Variants of a nanobody against a DUF192 domain-containing protein

The target was a DUF192 domain-containing protein from Chloroflexota, or possibly one domain of it: MSSWRVIRNAGNNEIVLAHAKVCSSFLCHLKGLQFSRKLPPDRGLWFINDRESRSQTSIHMFFVFFTIGVIWVDATGRVVDKALAKPWRPYYAPKAPARDFIEALPDILDRVQVGDQLVFEDTSA

The binder, a nanobody, started as: QVQLVESGGGLVQAGGSLRLSCAASGFTSGIIGMAWFRRAPGKEREFVAAIRWSTGTTFYTDSVKGRFTISRDHAKNTVSLQMNSLRPEDTAVYYCAALVFNEDTARYDMYWGQGTRVTVSA

The predicted pose of the binder on its target:
């Protein structure tokens, strides 16, 4: 079951991403943003794995037609890496083990730095 | 053993048409999508058209919309590109590409053909 979250930077209390769709299933991980025509402003995906890993949080951009911003976080929600990911590129990986990553439009990269603590808030209202 | 073989390239006058074909072999299953790219002399390879294998949903770069049509034969693992109203700027080597999910390794693999040349004379 998919649900939505707000991602906030705990250090400055600013919203990083207002509409993050939870992506925890195998099929959601496989598809990601493949075959999407565009991504609305402030909308993205929050990919969740069961453990920290560099390889399991690596991504490819095959059949992704636009540039995105990627933020990698560890199991506690701390940012370990970020990158600009271009269409059709075969591989991007975090510099340190991550459990989760966020894919959205590139402007999210200006809202975090490595070491920042993120909070993932339920939007069930 | 996975192979992509393009065909249908050639010389054509502006305003003419060509149909490219790409046959994928060496798979048992797992094609996620197929695409056409092109490389003009002195330029980088660029995306032209793509098709999602399961649904037939199509995607095009802006400069070819309305002129090019990508289609698939799901049973034969073949993708085609109908190119109408050709222009000299469409001159390029056209490459077929396929994205395959390998269930044994849980990884995506991207395969490329060797290309077929299209020349559009003024």
């Amino acid at each position: 079951m998919s649900s939505w979250r707000v991602i906030r930077n705990a250090g400055n209390n600013e919203i990083v991403l207002a509409h993050a769709k939870v992506c925890s299933s195998f099929l959601c991980h496989l598809k990601g943003l493949q075959f999407s025509r565009k991504l609305p402003p402030d909308r993205g995906l929050w990919f969740i794995n069961d453990r920290e890993s560099r390889s399991q949080t690596s991504i490819h951009m095959f059949f992704v037609f636009f540039t995105i911003g990627v933020i990698w976080v560890d199991a506690t929600g701390r940012v370990v890496d970020k990158a600009l990911a271009k269409p059709w590129r075969p591989y991007y990986a975090p510099k340190a083990p991550a459990r989760d990553f966020i894919e959205a439009l590139p402007d999210i990269l200006d809202r975090v730095q490595v070491g920042d603590q993120l909070v993932f808030e339920d939007t069930s209202a | 053993q996975v192979q992509l073989v393009e065909s249908g390239g050639g010389l054509v006058q502006a305003g003419g048409s060509l149909r490219l074909s790409c046959a994928a072999s060496g798979f048992t299953s797992g094609i996620i999508g197929m695409a056409w790219f092109r490389r003009a002399p002195g330029k980088e390879r660029e995306f032209v058209a793509a098709i999602r294998w399961s649904t037939g949903t199509t995607f095009y770069t802006d400069s070819v919309k309305g002129r090019f049509t990508i289609s698939r034969d799901h049973a034969k693992n073949t993708v085609s590109l109908q190119m109408n109203s050709l222009r000299p700027e469409d001159t390029a080597v056209y490459y077929c590409a396929a994205l395959v999910f390998n269930e044994d390794t849980a990884r995506y693999d991207m395969y490329w053909g060797q290309g077929t040349r299209v020349t559009v004379s003024a």

Let's begin with the site, which was rich in aromatic side chains, mostly on loops. The target's F35 met the binder's I32, R52 and F59. The target's F62, F63, F65 and W88 were covered by the binder's A35, F37, F47, A50, F59, L99 and M110, while F101 and Y108 of CDR3 reached L30 on a target helix. Numbering runs sequentially along each chain and follows no antibody scheme.

Every structure and every effect on binding here was computed, and none was measured. Each variant was made from the best design so far, which we'll call the template, and compared with it.

Variant 1. We start in CDR3, with L99→D. The leucine rested against the target's F62 and F63. This variant was predicted to bind far more weakly. It could not be placed reliably on the target, so we had no new contacts to inspect. The likely trouble was that a charged carboxylate is costly to pull out of water, and two phenyl rings offer it little in return.

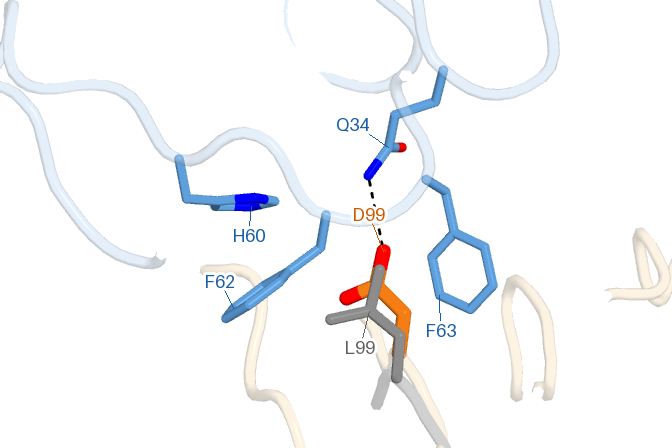
L99→D, with the old side chain in gray, the new one in orange and the target's Q34, H60, F62 and F63 in blue. Throughout, dashed lines are the polar contacts of just the one model drawn; the text goes by what most predictions agree on, which may be fewer bonds.

Variant 2. G33→V put a side chain on a CDR1 glycine that only grazed the target's F63. The result was a large predicted loss, with no dependable binding arrangement. Perhaps there was no room for a branched side chain, or perhaps the loop needed a backbone shape that glycine adopts easily.

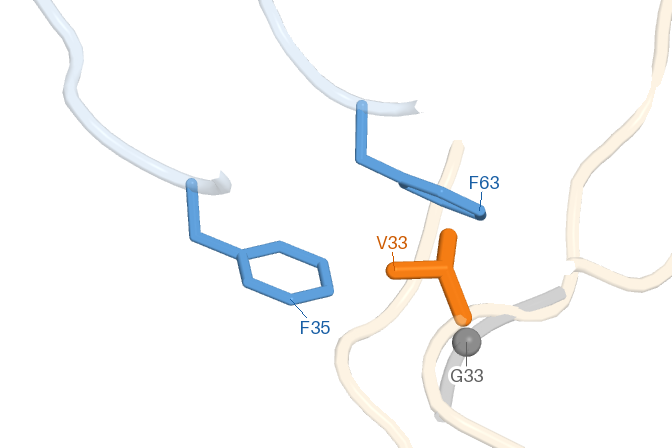
G33→V laid onto the template's pose, with the target's F35 and F63.

Variant 3. Over in CDR2, F59→V replaced a ring that lay against the target's F35, R37 and F65. This was a much poorer predicted binder, and its position on the target was uncertain. Valine is hydrophobic too, so what went missing was probably the reach and flat face needed to span those residues.

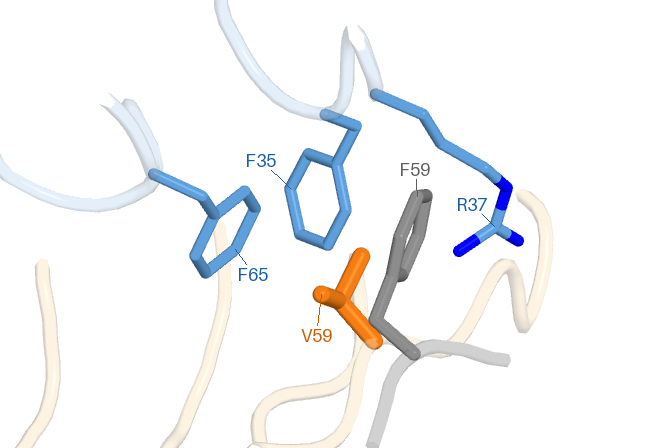
F59→V, with the target's F35, R37 and F65.

Variant 4. G33→Y and L99→F added rings where the glycine had brushed the target's F63 and the leucine had met its F62 and F63. Predicted binding was far worse, and no trustworthy complex emerged. Aromatic rings often pair well, but these may have crowded the interface. Either change could have been responsible.

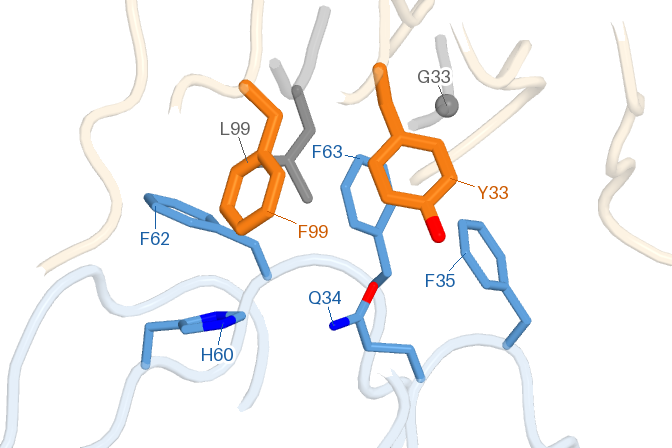
L99→F and G33→Y, with the target's Q34, F35, H60, F62 and F63.

Variant 5. Here G33→A, at the edge of the target's F63, came with R52→G in CDR2. The arginine leaned on the target's F35 and sat near its K31, another positive charge. The pair brought a large predicted loss and left the placement unresolved. Any relief from repulsion may have been outweighed by lost packing, a looser CDR2 or the added methyl at position 33.

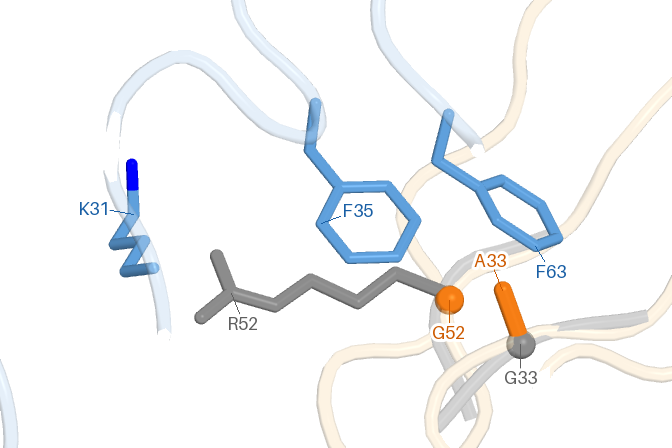
G33→A and R52→G laid onto the template's pose, with the target's K31, F35 and F63.

Variant 6. T57→Q lengthened a polar CDR2 residue that made only glancing contact with the target's R37. The variant was predicted to bind better and became the template. The glutamine skimmed the target's F35 as well as R37, but such faint contacts did not really explain the gain.

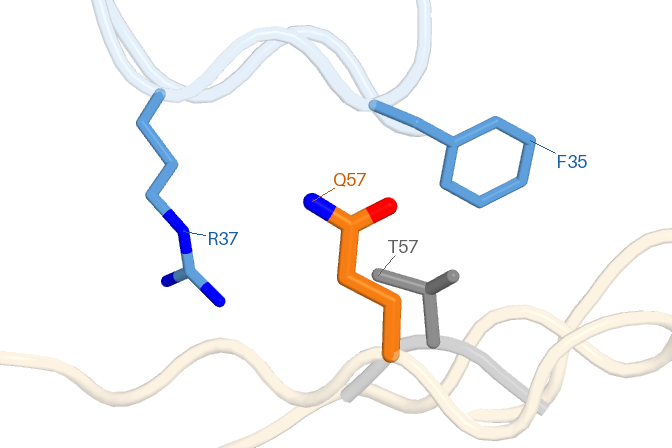
T57→Q, with the target's F35 and R37.

Variant 7. D104→T and D109→T removed two negative charges from CDR3, neither in sustained contact with the target. Together they gave a predicted gain, and both were carried forward. The threonines made no lasting contact either, and the binder's Y108 stopped packing against the target's Q34, though their hydrogen bond remained. The contacts offered no explanation; an effect on loop shape or overall charge was possible.

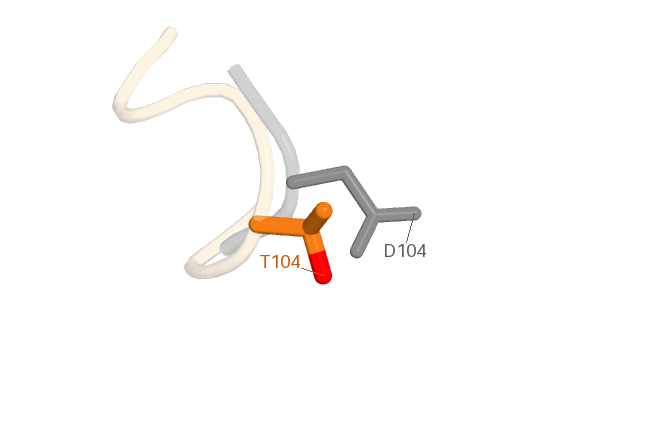
D104→T, with no target residue near enough to be drawn.

Variant 8. Next came F59→W and M110→W. The phenylalanine spanned the target's F35, R37 and F65, and the CDR3 methionine lay against its F62 and W88. This variant was predicted to bind much worse, with no settled placement. One or both tryptophans may simply have been too bulky.

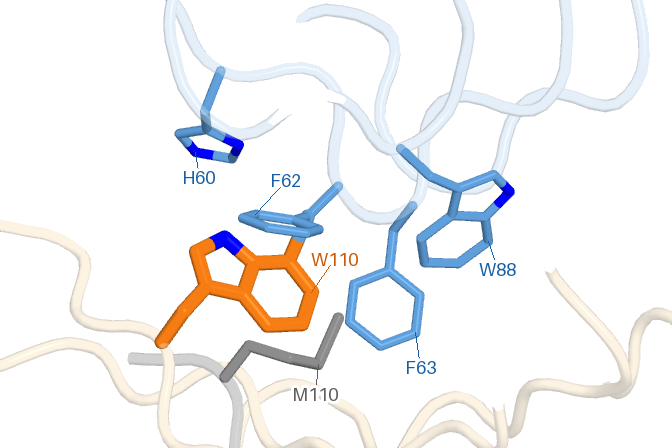
M110→W, with the target's H60, F62, F63 and W88.

Variant 9. F59→Y and M110→Y changed the same two residues, with the same target neighbors. We got a far poorer predicted binder and no reliable complex. Tyrosine added only a hydroxyl at 59, which might have been awkward to bury, while at 110 it swapped a flexible chain for a rigid ring. The two effects could not be separated.

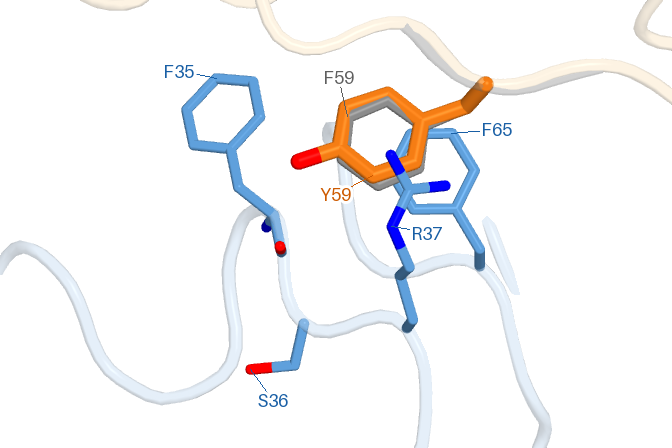
F59→Y laid onto the template's pose, with the target's F35, S36, R37 and F65.

Variant 10. G33→I was paired with F101→V. In this template the glycine lightly touched the target's F35 and F63, and the phenylalanine sat on its L30. The predicted loss was large. The isoleucine did pack against F35 and F63, but the valine lost hold of L30 and the nanobody shifted. The binder's F37 picked up the target's F63, and its F47 picked up F35 and F63. Meanwhile its I32 left the target's F35, and its A50 left F63 and F65. The new contacts apparently did not make up for the original fit.

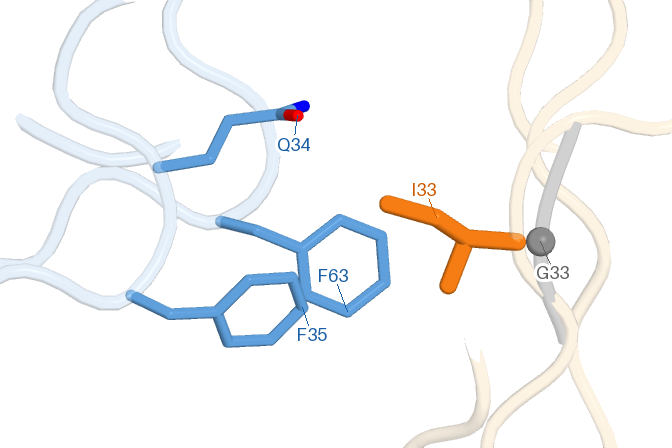
G33→I, with the template laid onto the new pose beside the target's Q34, F35 and F63.

Variant 11. Q57→F and F101→I replaced the glutamine that skimmed the target's F35 and R37 and the ring on its L30. The variant was predicted to bind much more weakly. Yet F57 packed against the target's R37 and I101 still reached L30, so the contacts gave no clear cause. Position 101 may have preferred a ring, or position 57 a polar group.

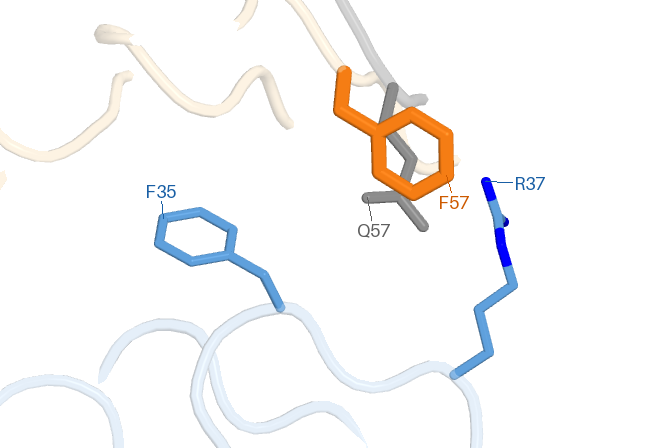
Q57→F, with the target's F35 and R37.

Variant 12. Y108→E changed a CDR3 tyrosine that packed against the target's L30 and H60 and hydrogen-bonded to Q34 and the backbone of L30. This variant was predicted to bind more tightly and became the template. Glutamate gave up the backbone bond but kept the L30 packing, and it hydrogen-bonded to both Q34 and H60. The binder's M110 also gained contact with the target's F63. A carboxylate probably suited this polar corner because glutamine and histidine can both donate hydrogen bonds.

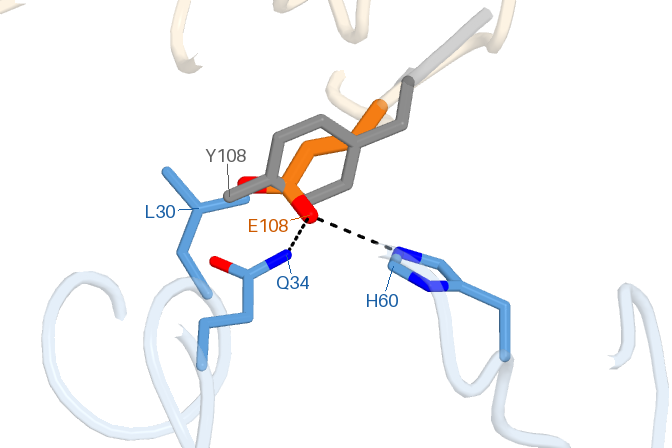
Y108→E, with the target's L30, Q34 and H60.

Variant 13. R52→Y replaced the arginine beside the target's F35 and K31, and L99→F the leucine on its F62 and F63. The outcome was a large predicted loss, without a credible binding arrangement. Both variants carrying F99 had now fared badly, which was consistent with crowding, but so had both lacking R52, and none isolated the cause.

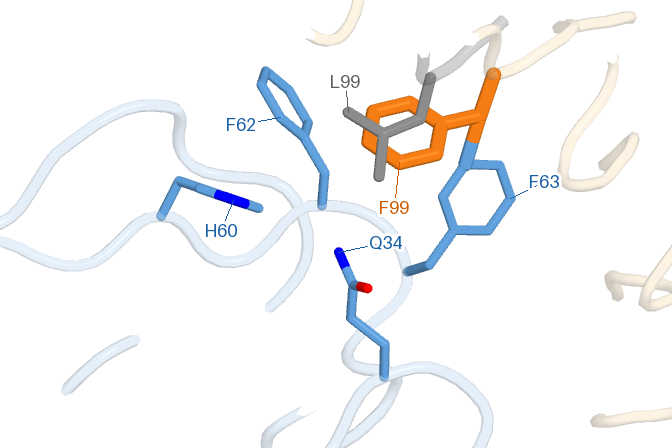
L99→F, with the target's Q34, H60, F62 and F63.

Variant 14. I32→G removed a CDR1 side chain resting on the target's F35, and T58→Q changed a CDR2 residue whose backbone hydrogen-bonded to the target's R37. This was a poorer predicted binder, though the drop was smaller than the earlier ones. Q58 kept the backbone bond, while G32 hardly reached F35. Lost packing was the more visible explanation, but the glutamine may have contributed.

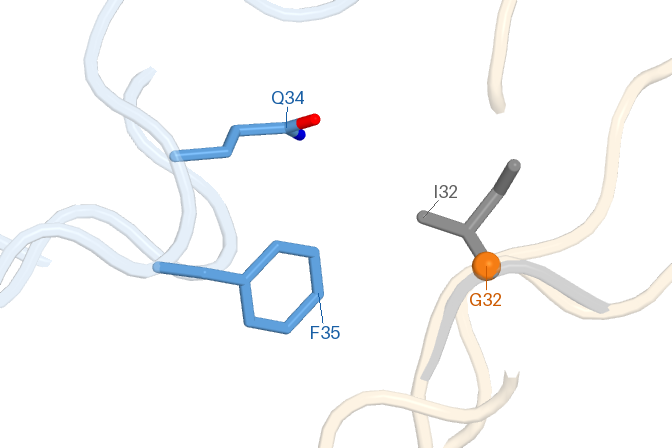
I32→G, with the target's Q34 and F35.

Variant 15. G33→R placed a long, charged side chain where glycine had just brushed the target's F35 and F63. The variant was predicted to bind far worse and could not be positioned with confidence. As with the uncharged replacements, limited room or a need for glycine's backbone freedom seemed likely.

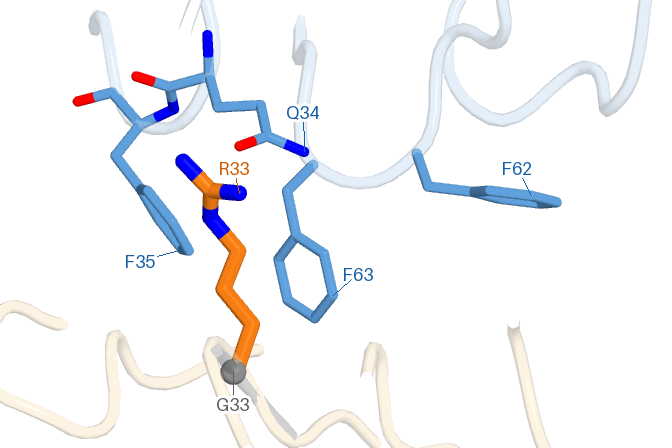
G33→R laid onto the template's pose, with the target's Q34, F35, F62 and F63.

So the best design was variant 12, which carried T57→Q, D104→T, Y108→E and D109→T. It was a far better predicted binder than the start, with a confidently modelled interface in which its F101 also touched the target's F26, and its A50 the target's W88.

Its sequence was: QVQLVESGGGLVQAGGSLRLSCAASGFTSGIIGMAWFRRAPGKEREFVAAIRWSTGQTFYTDSVKGRFTISRDHAKNTVSLQMNSLRPEDTAVYYCAALVFNETTARETMYWGQGTRVTVSA

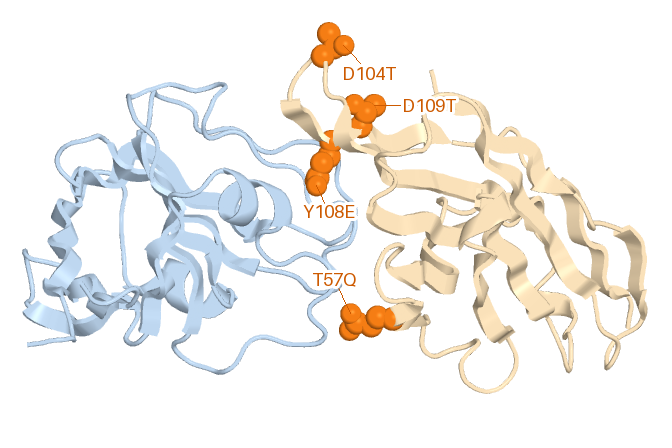
The whole final complex, with the target in pale blue, the binder in pale orange and side chains that differ from the start as orange spheres.

What, then, did this target want? The predictions favored a closely fitted hydrophobic surface over its aromatic loops. On the binder, that meant phenylalanine at 59, leucine at 99 and glycine at 33, each supported by a single change. Paired changes argued less directly for keeping I32, R52, F101 and M110. The binder's small A35 and A50 and aromatic F37 and F47 completed the surface but were never varied.

Around that core, the predictions favored polar side chains: glutamate at 108 facing the target's Q34 and H60, glutamine at 57, and threonines in place of the aspartates at 104 and 109, taken together. They argued against a charge at 99, a small residue at 59, a side chain at 33, and bigger rings in a core that already appeared well filled.